Interviewer: A phenylalanine on a helix lies amid this site, beside an exposed strand. The target is the PAN domain of the uncharacterized Caenorhabditis elegans protein F52C9.5.

Target: CPSTFFSRHPQMILVGFAESVSDSPSFEHCFDTCLNSYQLFGFNCTSGMYYFEENQLNCILNSENRNTQRELFTEENTDIVDYFEVEC

Starting minibinder: LSIRERIFEALLEIAEDDDGTLERDDDVVQLTTEADNGGDSVIISAYVFIKDGRAERLVIMVEDDPGDVQDVVSRFESRVKSQLEAAGIEILQ

A model of the two together, with the target as the first chain:
């Protein structure tokens, strides 16, 4: 993989694989936390979700992603959320 | 100038050239543009994270999954790094 990057998918979530739930001041700090997940939490983050309307418990980091758990990758119809995942 | 302002200024040319947006917060500068990927438009962002007065990390993010974007990502990353380098700003990681 020549370059590692993230993709984001507004209004999508991955259900059932949250390894950490934390307070994040912003979307960017949430995906930065994903990059540091092993150091911070002891697991390798491959995707996450950030809930824009919450000030607490708004950064959810997963050990799976939409490719490994496709059936559980679904639309969020109510809350404002971004799903992001590590590419390559 | 603070490192944040130096990063902001270094990326301004890309923002202007690409009709993009440039935003900043206490510890991050974000550049967002639309790039061409083989006739498709790709929304792409660069986040430069700041720690201890230095540019710590550059992260690239694309919106959605518009297919094979590796070339778009690589070119954008190179443009961002080039502007930072020209301004004397080293990415630590």
């Amino acid at each position: 993989c020549p370059s590692t990057f993230f993709s984001r998918h507004p209004q999508m979530i991955l259900v059932g694989f949250a390894e950490s739930v934390s307070d994040s001041p912003s979307f960017e700090h949430c995906f930065d936390t994903c990059l540091n997940s092993y150091q911070l939490f002891g697991f390798n983050c491959t995707s996450g979700m950030y809930y824009f309307e919450e000030n607490q418990l708004n950064c959810i980091l997963n050990s799976e992603n939409r490719n490994t758990q496709r059936e559980l990758f679904t639309e969020e119809n109510t809350d404002i959320v971004d799903y992001f995942e590590v590419e390559c | 100038l603070s490192i944040r302002e130096r990063i902001f200024e270094a990326l301004l040319e890309i923002a202007e050239d690409d009709d993009g947006t440039l935003e900043r917060d206490d510890d991050v500068v974000q550049l967002t543009t639309e790039a061409d990927n083989g006739g498709d438009s790709v929304i792409i962002s660069a986040y430069v994270f700041i720690k201890d007065g230095r540019a710590e990390r550059l992260v690239i993010m694309v919106e959605d999954d518009p297919g094979d974007v590796q070339d778009v990502v690589s070119r954008f990353e190179s443009r961002v790094k080039s502007q930072l380098e020209a301004a004397g700003i080293e990415i630590l990681q």

How do they meet?

Designer: The binder's fourth strand pairs with the backbone of target Phe6 and Arg8, while its sheet covers that phenylalanine, Phe31. All structures and outcomes here are computed rather than measured.

Interviewer: What does F49Y do? Binder Phe49, on the third strand, touches target Glu28, Phe31 and Asp32.

Designer: Predicted affinity is far lower. Tyr49 hydrogen-bonds to the Glu28 backbone but leaves Phe31, suggesting that accommodating the hydroxyl spoils the ring's fit.

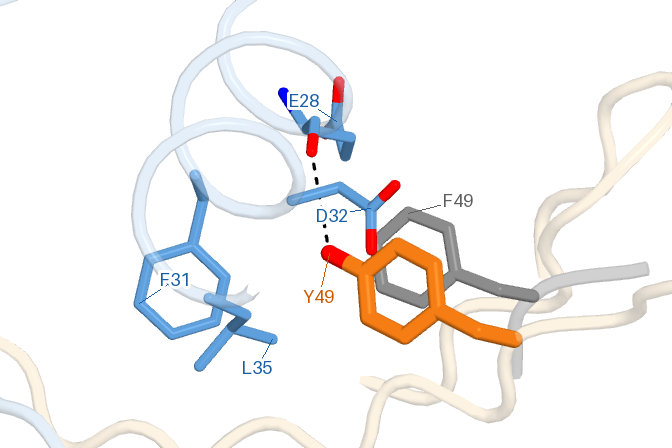
F49Y, with the old side chain gray, the new orange, and target Glu28, Phe31, Asp32 and Leu35 blue. The close-ups each come from a single predicted structure, whose polar contacts are dashed; the discussion ignores those that don't recur across predictions.

Interviewer: And Y47L with D64S? Binder Tyr47, also on the third strand, meets target Glu28 and Phe31; loop residue Asp64 bonds to the Arg8 backbone.

Designer: This mutant ranks far worse. Both replacements keep those contacts, but binder Val59 loses Phe31. Leucine may fill the space poorly, though neither mutation is isolated.

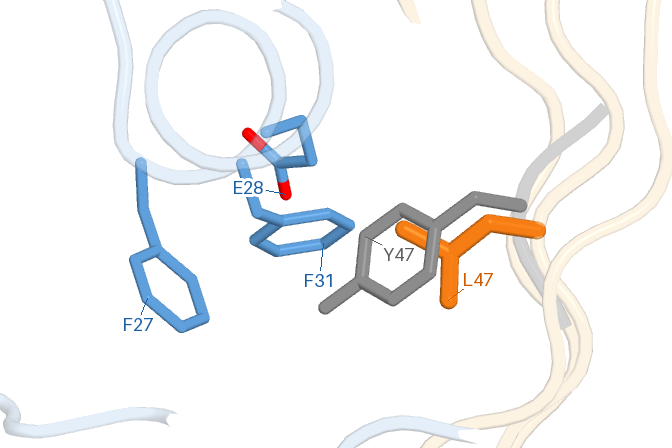
Y47L beside target Phe27, Glu28 and Phe31.

Interviewer: What about D27H and Q70Y? Binder Asp27, in a loop, hydrogen-bonds to target His29. Gln70, on the binder's second helix, touches target Pro2 and bonds to the Ser3 backbone.

Designer: The pair is expected to hurt. Tyr70 reaches target Phe5 and Cys88, but both original hydrogen bonds disappear, perhaps outweighing that gain.

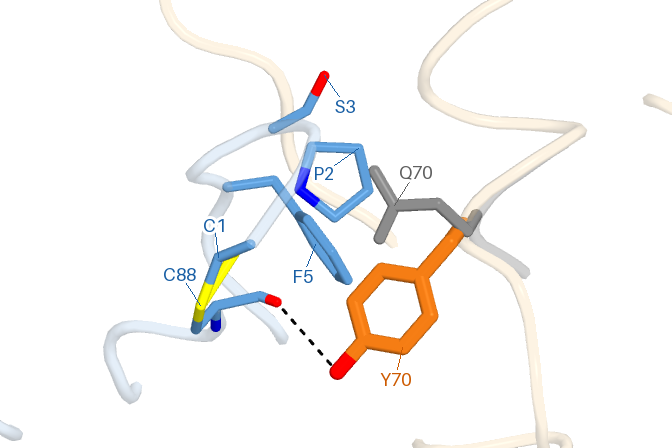
Q70Y near target Pro2, Ser3, Phe5 and Cys88.

Interviewer: Take E63D with D64E. Binder Glu63, ending the fourth strand, lies against target Arg8 in a salt bridge, and Asp64 holds that arginine's backbone.

Designer: It ranks slightly better and becomes the current lead. Both bonds survive, and the longer Glu64 reaches target Pro10, which may contribute.

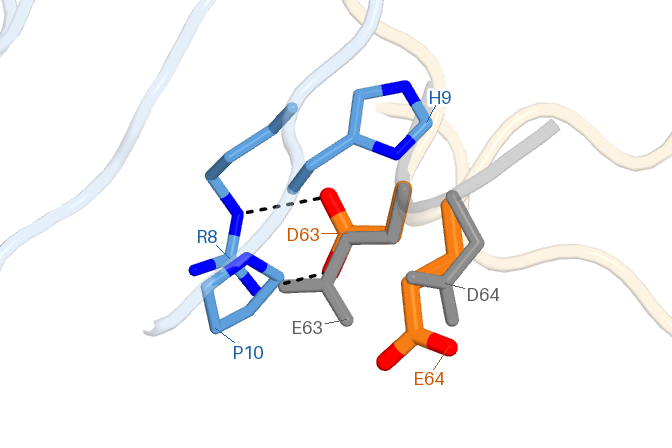
E63D and D64E with target Arg8, His9 and Pro10.

Interviewer: What about D63E alone, changing the aspartate that now pairs with target Arg8?

Designer: Predicted affinity is about the same, so Asp63 stays. Glutamate keeps the salt bridge and rests against Arg8; either length seems acceptable.

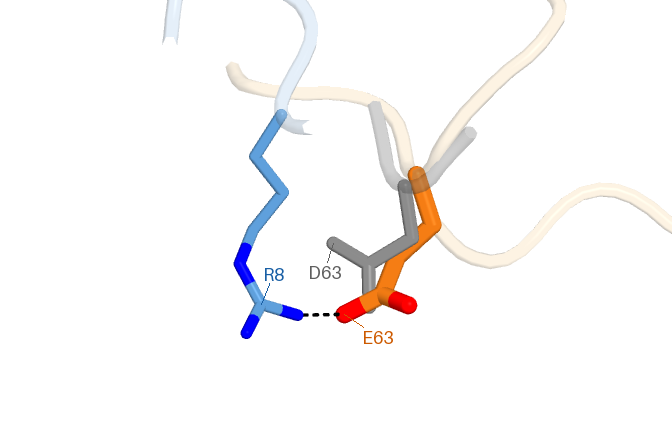
D63E beside target Arg8.

Interviewer: And D63E with Q70S, altering both that salt bridge partner and the glutamine against target Pro2 and Ser3?

Designer: That is predicted to bind worse. Ser70 only grazes Pro2 and misses Ser3. Since D63E alone is neutral, serine's short reach is the likely cause.

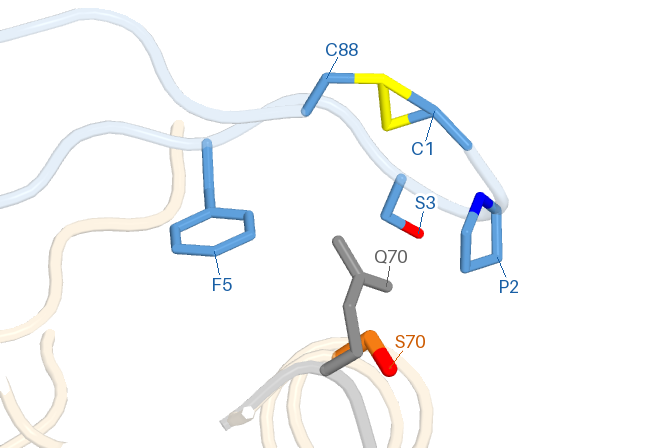
Q70S near target Pro2, Ser3 and Cys88.

Interviewer: Consider V28A with R57S, both in the binder's sheet. Val28 touches target Glu28; Arg57 forms a salt bridge with target Asp32 and contacts Leu35.

Designer: The ranking hardly moves, and neither is kept. Both positions lose steady contact, so those interactions look dispensable, although binder Phe49 may compensate by reaching Leu35.

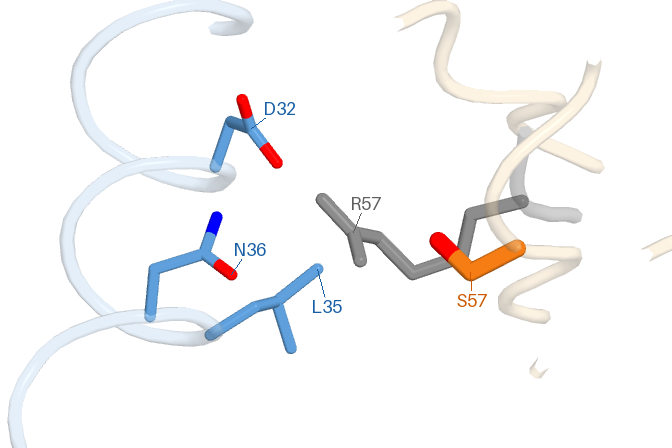
R57S with target Asp32, Leu35 and Asn36.

Interviewer: How about D63W and D65Y? Binder Asp63 pairs with target Arg8, while loop residue Asp65 sits near the like charge of target Glu87.

Designer: They are about level by the score, leaving the current lead in place. Trp63 lies against target Arg8 and Pro10, perhaps offsetting the lost salt bridge. Tyr65 finds no lasting partner.

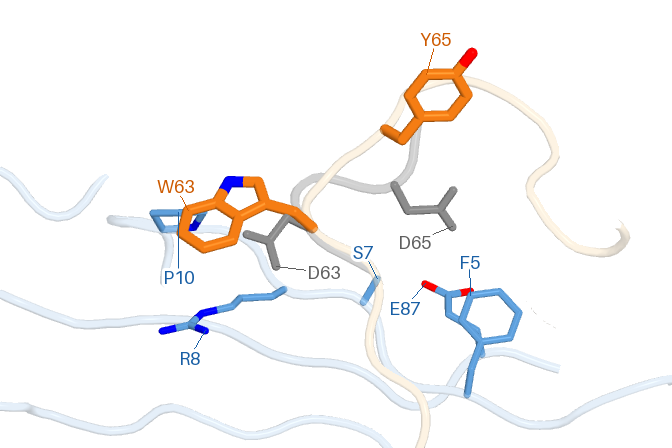
D63W and D65Y with target Arg8, Pro10 and Glu87.

Interviewer: What of M61T with D63Q? Besides that Arg8 salt bridge, this changes binder Met61, which reaches from the fourth strand to target Phe6, Ser7, Arg8, Phe27 and Phe31.

Designer: The mutant ranks far worse. No reliable bound arrangement emerges, so contacts cannot explain why.

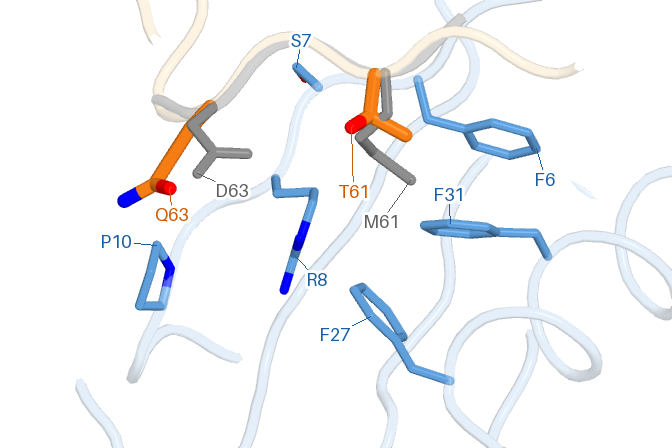
M61T and D63Q with target Phe6, Arg8, Phe27 and Phe31.

Interviewer: And M61A alone, replacing that same methionine among the target's phenylalanines?

Designer: It is expected to hurt greatly. Ala61 touches only target Phe6, and binder Tyr47 and Phe49 both lose Phe31. A methyl group probably leaves the hydrophobic center underfilled.

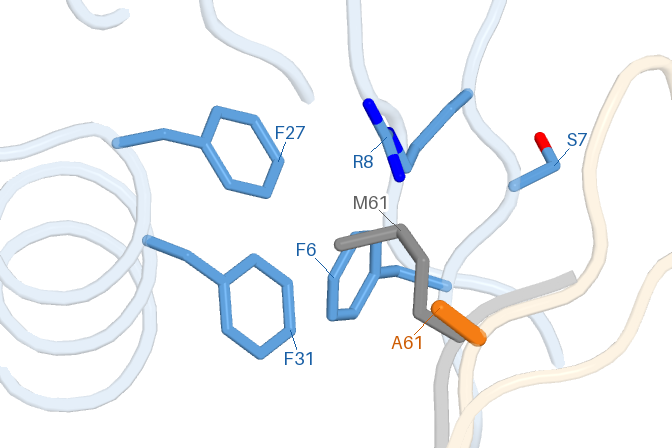
M61A among target Phe6, Phe27 and Phe31.

Interviewer: Take Y47M with Q70S. Binder Tyr47 covers target Glu28 and Phe31, and Gln70 meets target Pro2 and Ser3.

Designer: This is far inferior by the score. Met47 retains only Phe31, and Ser70 makes no stable contact. The drop exceeds that of the earlier Q70S mutant, suggesting the tyrosine matters too.

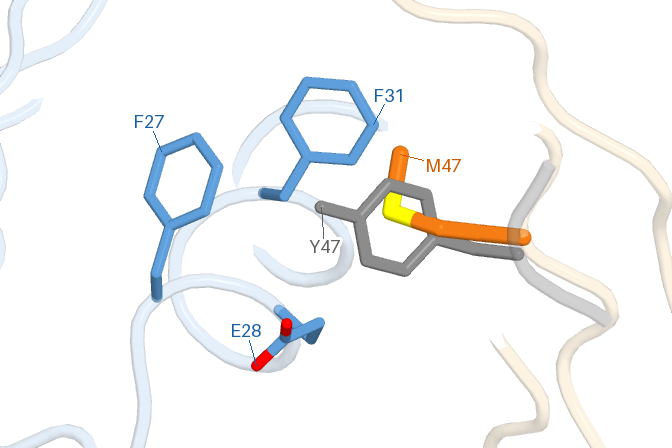
Y47M beside target Phe27, Glu28 and Phe31.

Interviewer: What about M61V with V69R? Binder Met61 sits in the target's aromatic cluster, and loop residue Val69 touches target Phe5.

Designer: Predicted binding is essentially unchanged, and the current lead stands. Arg69 still touches Phe5, while Val61 keeps target Phe6 and Phe31. Valine may supply enough nonpolar bulk where small alanine and polar threonine do not.

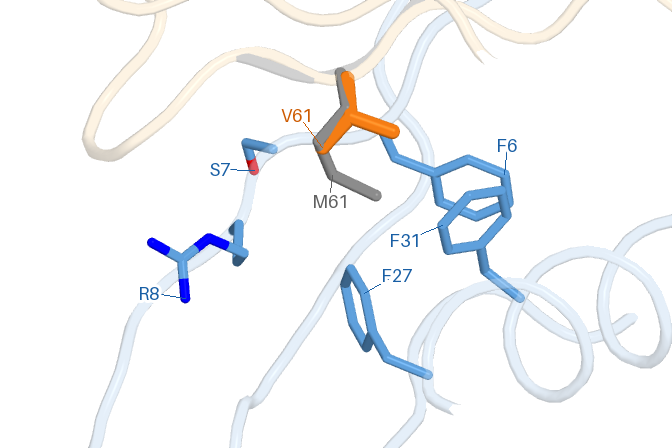
M61V among target Phe6, Phe27 and Phe31.

Interviewer: And Y47H with V62H? Binder Tyr47 contacts target Glu28 and Phe31; Val62 leans on target Phe5 and pairs with the Phe6 and Arg8 backbone.

Designer: They are predicted to bind far worse. His47 keeps its neighbors, but His62 trades Phe5 for target Ser7 and Glu87, and binder Glu64 loses its backbone bond. Either histidine may be too polar for these aromatic surfaces.

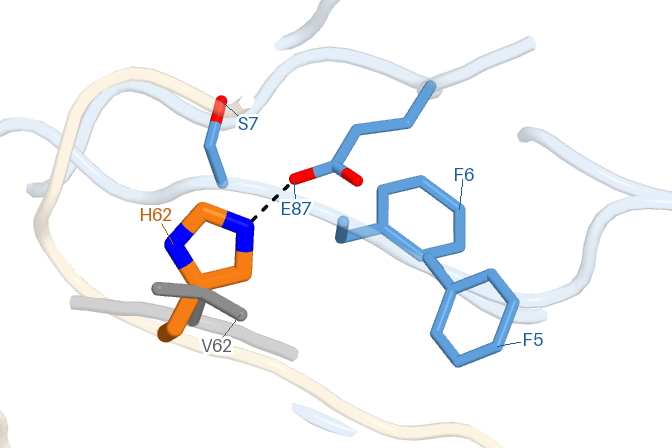
V62H with target Phe5, Phe6, Ser7 and Glu87.

Interviewer: Consider V59W with D65N. Binder Val59, on the fourth strand, touches target Phe6 and Phe31, and Asp65 neighbors target Glu87.

Designer: Predicted affinity is lower. Asn65 hydrogen-bonds to Glu87 and Trp59 spreads along the target helix, but the binder shifts and its Tyr47 loses Glu28 and Phe31. Tryptophan may be too bulky here.

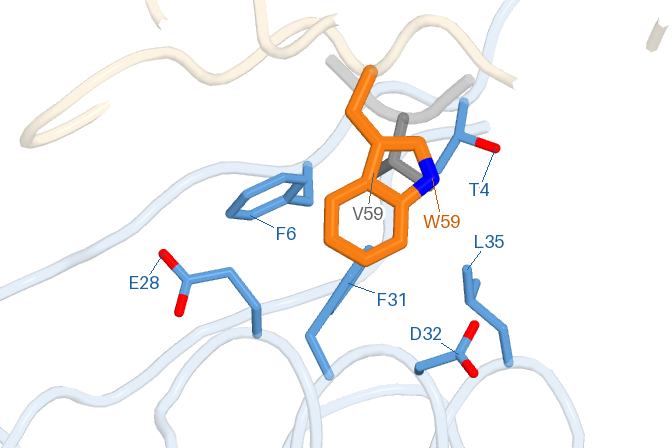
V59W with target Phe6, Glu28, Phe31 and Leu35.

Interviewer: What does E77R do? Binder Glu77, on the second helix, hydrogen-bonds to target Ser3.

Designer: It is expected to help and joins the current lead. Arg77 bonds to the backbone of target Thr4, although binder Gln70 loses Pro2 and Ser3. A long hydrogen-bond donor plausibly suits this stretch of backbone.

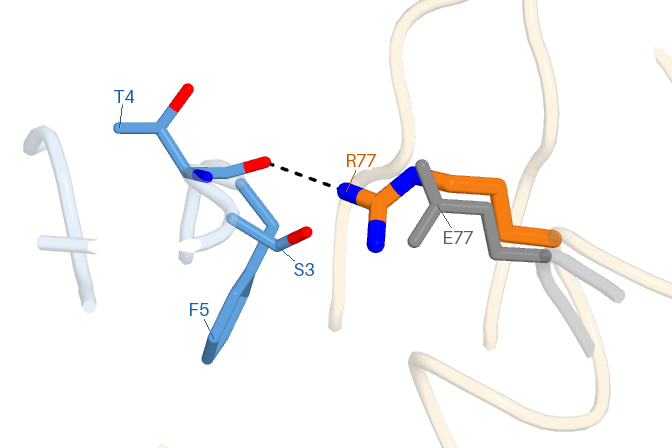
E77R beside target Ser3, Thr4 and Phe5.

Interviewer: And E34L with N37F, at second-strand binder positions without steady target contact?

Designer: The mutant ranks about the same and is not kept. Neither replacement engages the target, which probably explains it.

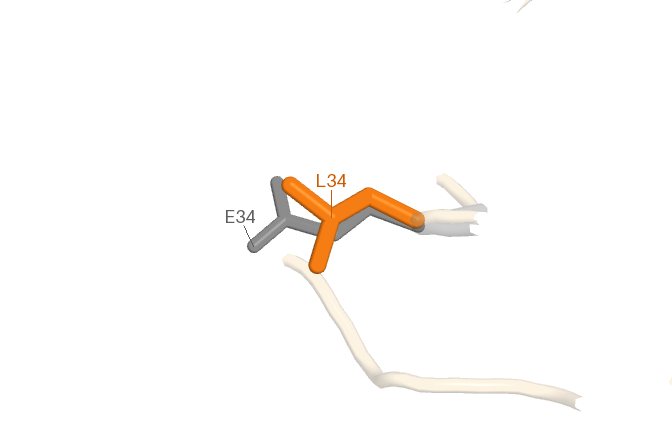
E34L, with no target residue near enough to draw.

Interviewer: How about I3M with D65P? Binder Ile3, on the first helix, has no regular target partner, and Asp65 remains near target Glu87.

Designer: This is superior by the score, and both carry forward. Pro65 rests on target Ser7 and removes a likely repulsion, while binder Arg57 gains target Leu35 and Asn36. Met3 stays unengaged, so proline is the likelier contributor, but it is not isolated, and other mutants removing that charge bring no gain.

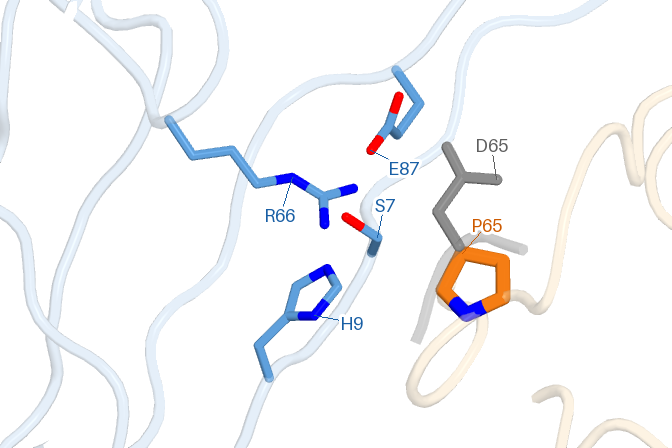
D65P with target Ser7, His9, Arg66 and Glu87.

Interviewer: Which design is best overall?

Designer: The one carrying I3M, E63D, D64E, D65P and E77R, which ranks far better than the start and has a confidently predicted interface.

Its sequence: LSMRERIFEALLEIAEDDDGTLERDDDVVQLTTEADNGGDSVIISAYVFIKDGRAERLVIMVDEPPGDVQDVVSRFRSRVKSQLEAAGIEILQ

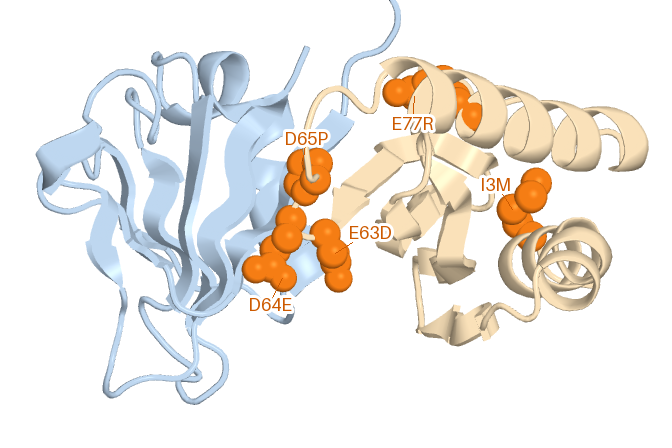
The final complex, target pale blue and binder pale orange, with changed side chains as orange spheres.

Interviewer: So what does this target want from a binder?

Designer: The predictions favor backbone pairing from binder positions 60, 62 and 64 to target Phe6 and Arg8, alongside a snug hydrophobic cover for Phe31. On the binder, that means tyrosine at 47, phenylalanine at 49, compact valine at 59, and methionine or possibly valine at 61, with Val62 against target Phe5.

Around the rim, they favor binder Gln70 and Arg77 and, less certainly, Glu64 and Pro65; positions 57 and 63 look tolerant. They argue against a hydroxyl at 49, alanine at 61 and serine at 70. Paired mutations also caution against replacing Tyr47, adding bulk at 59, or making 61 or 62 polar.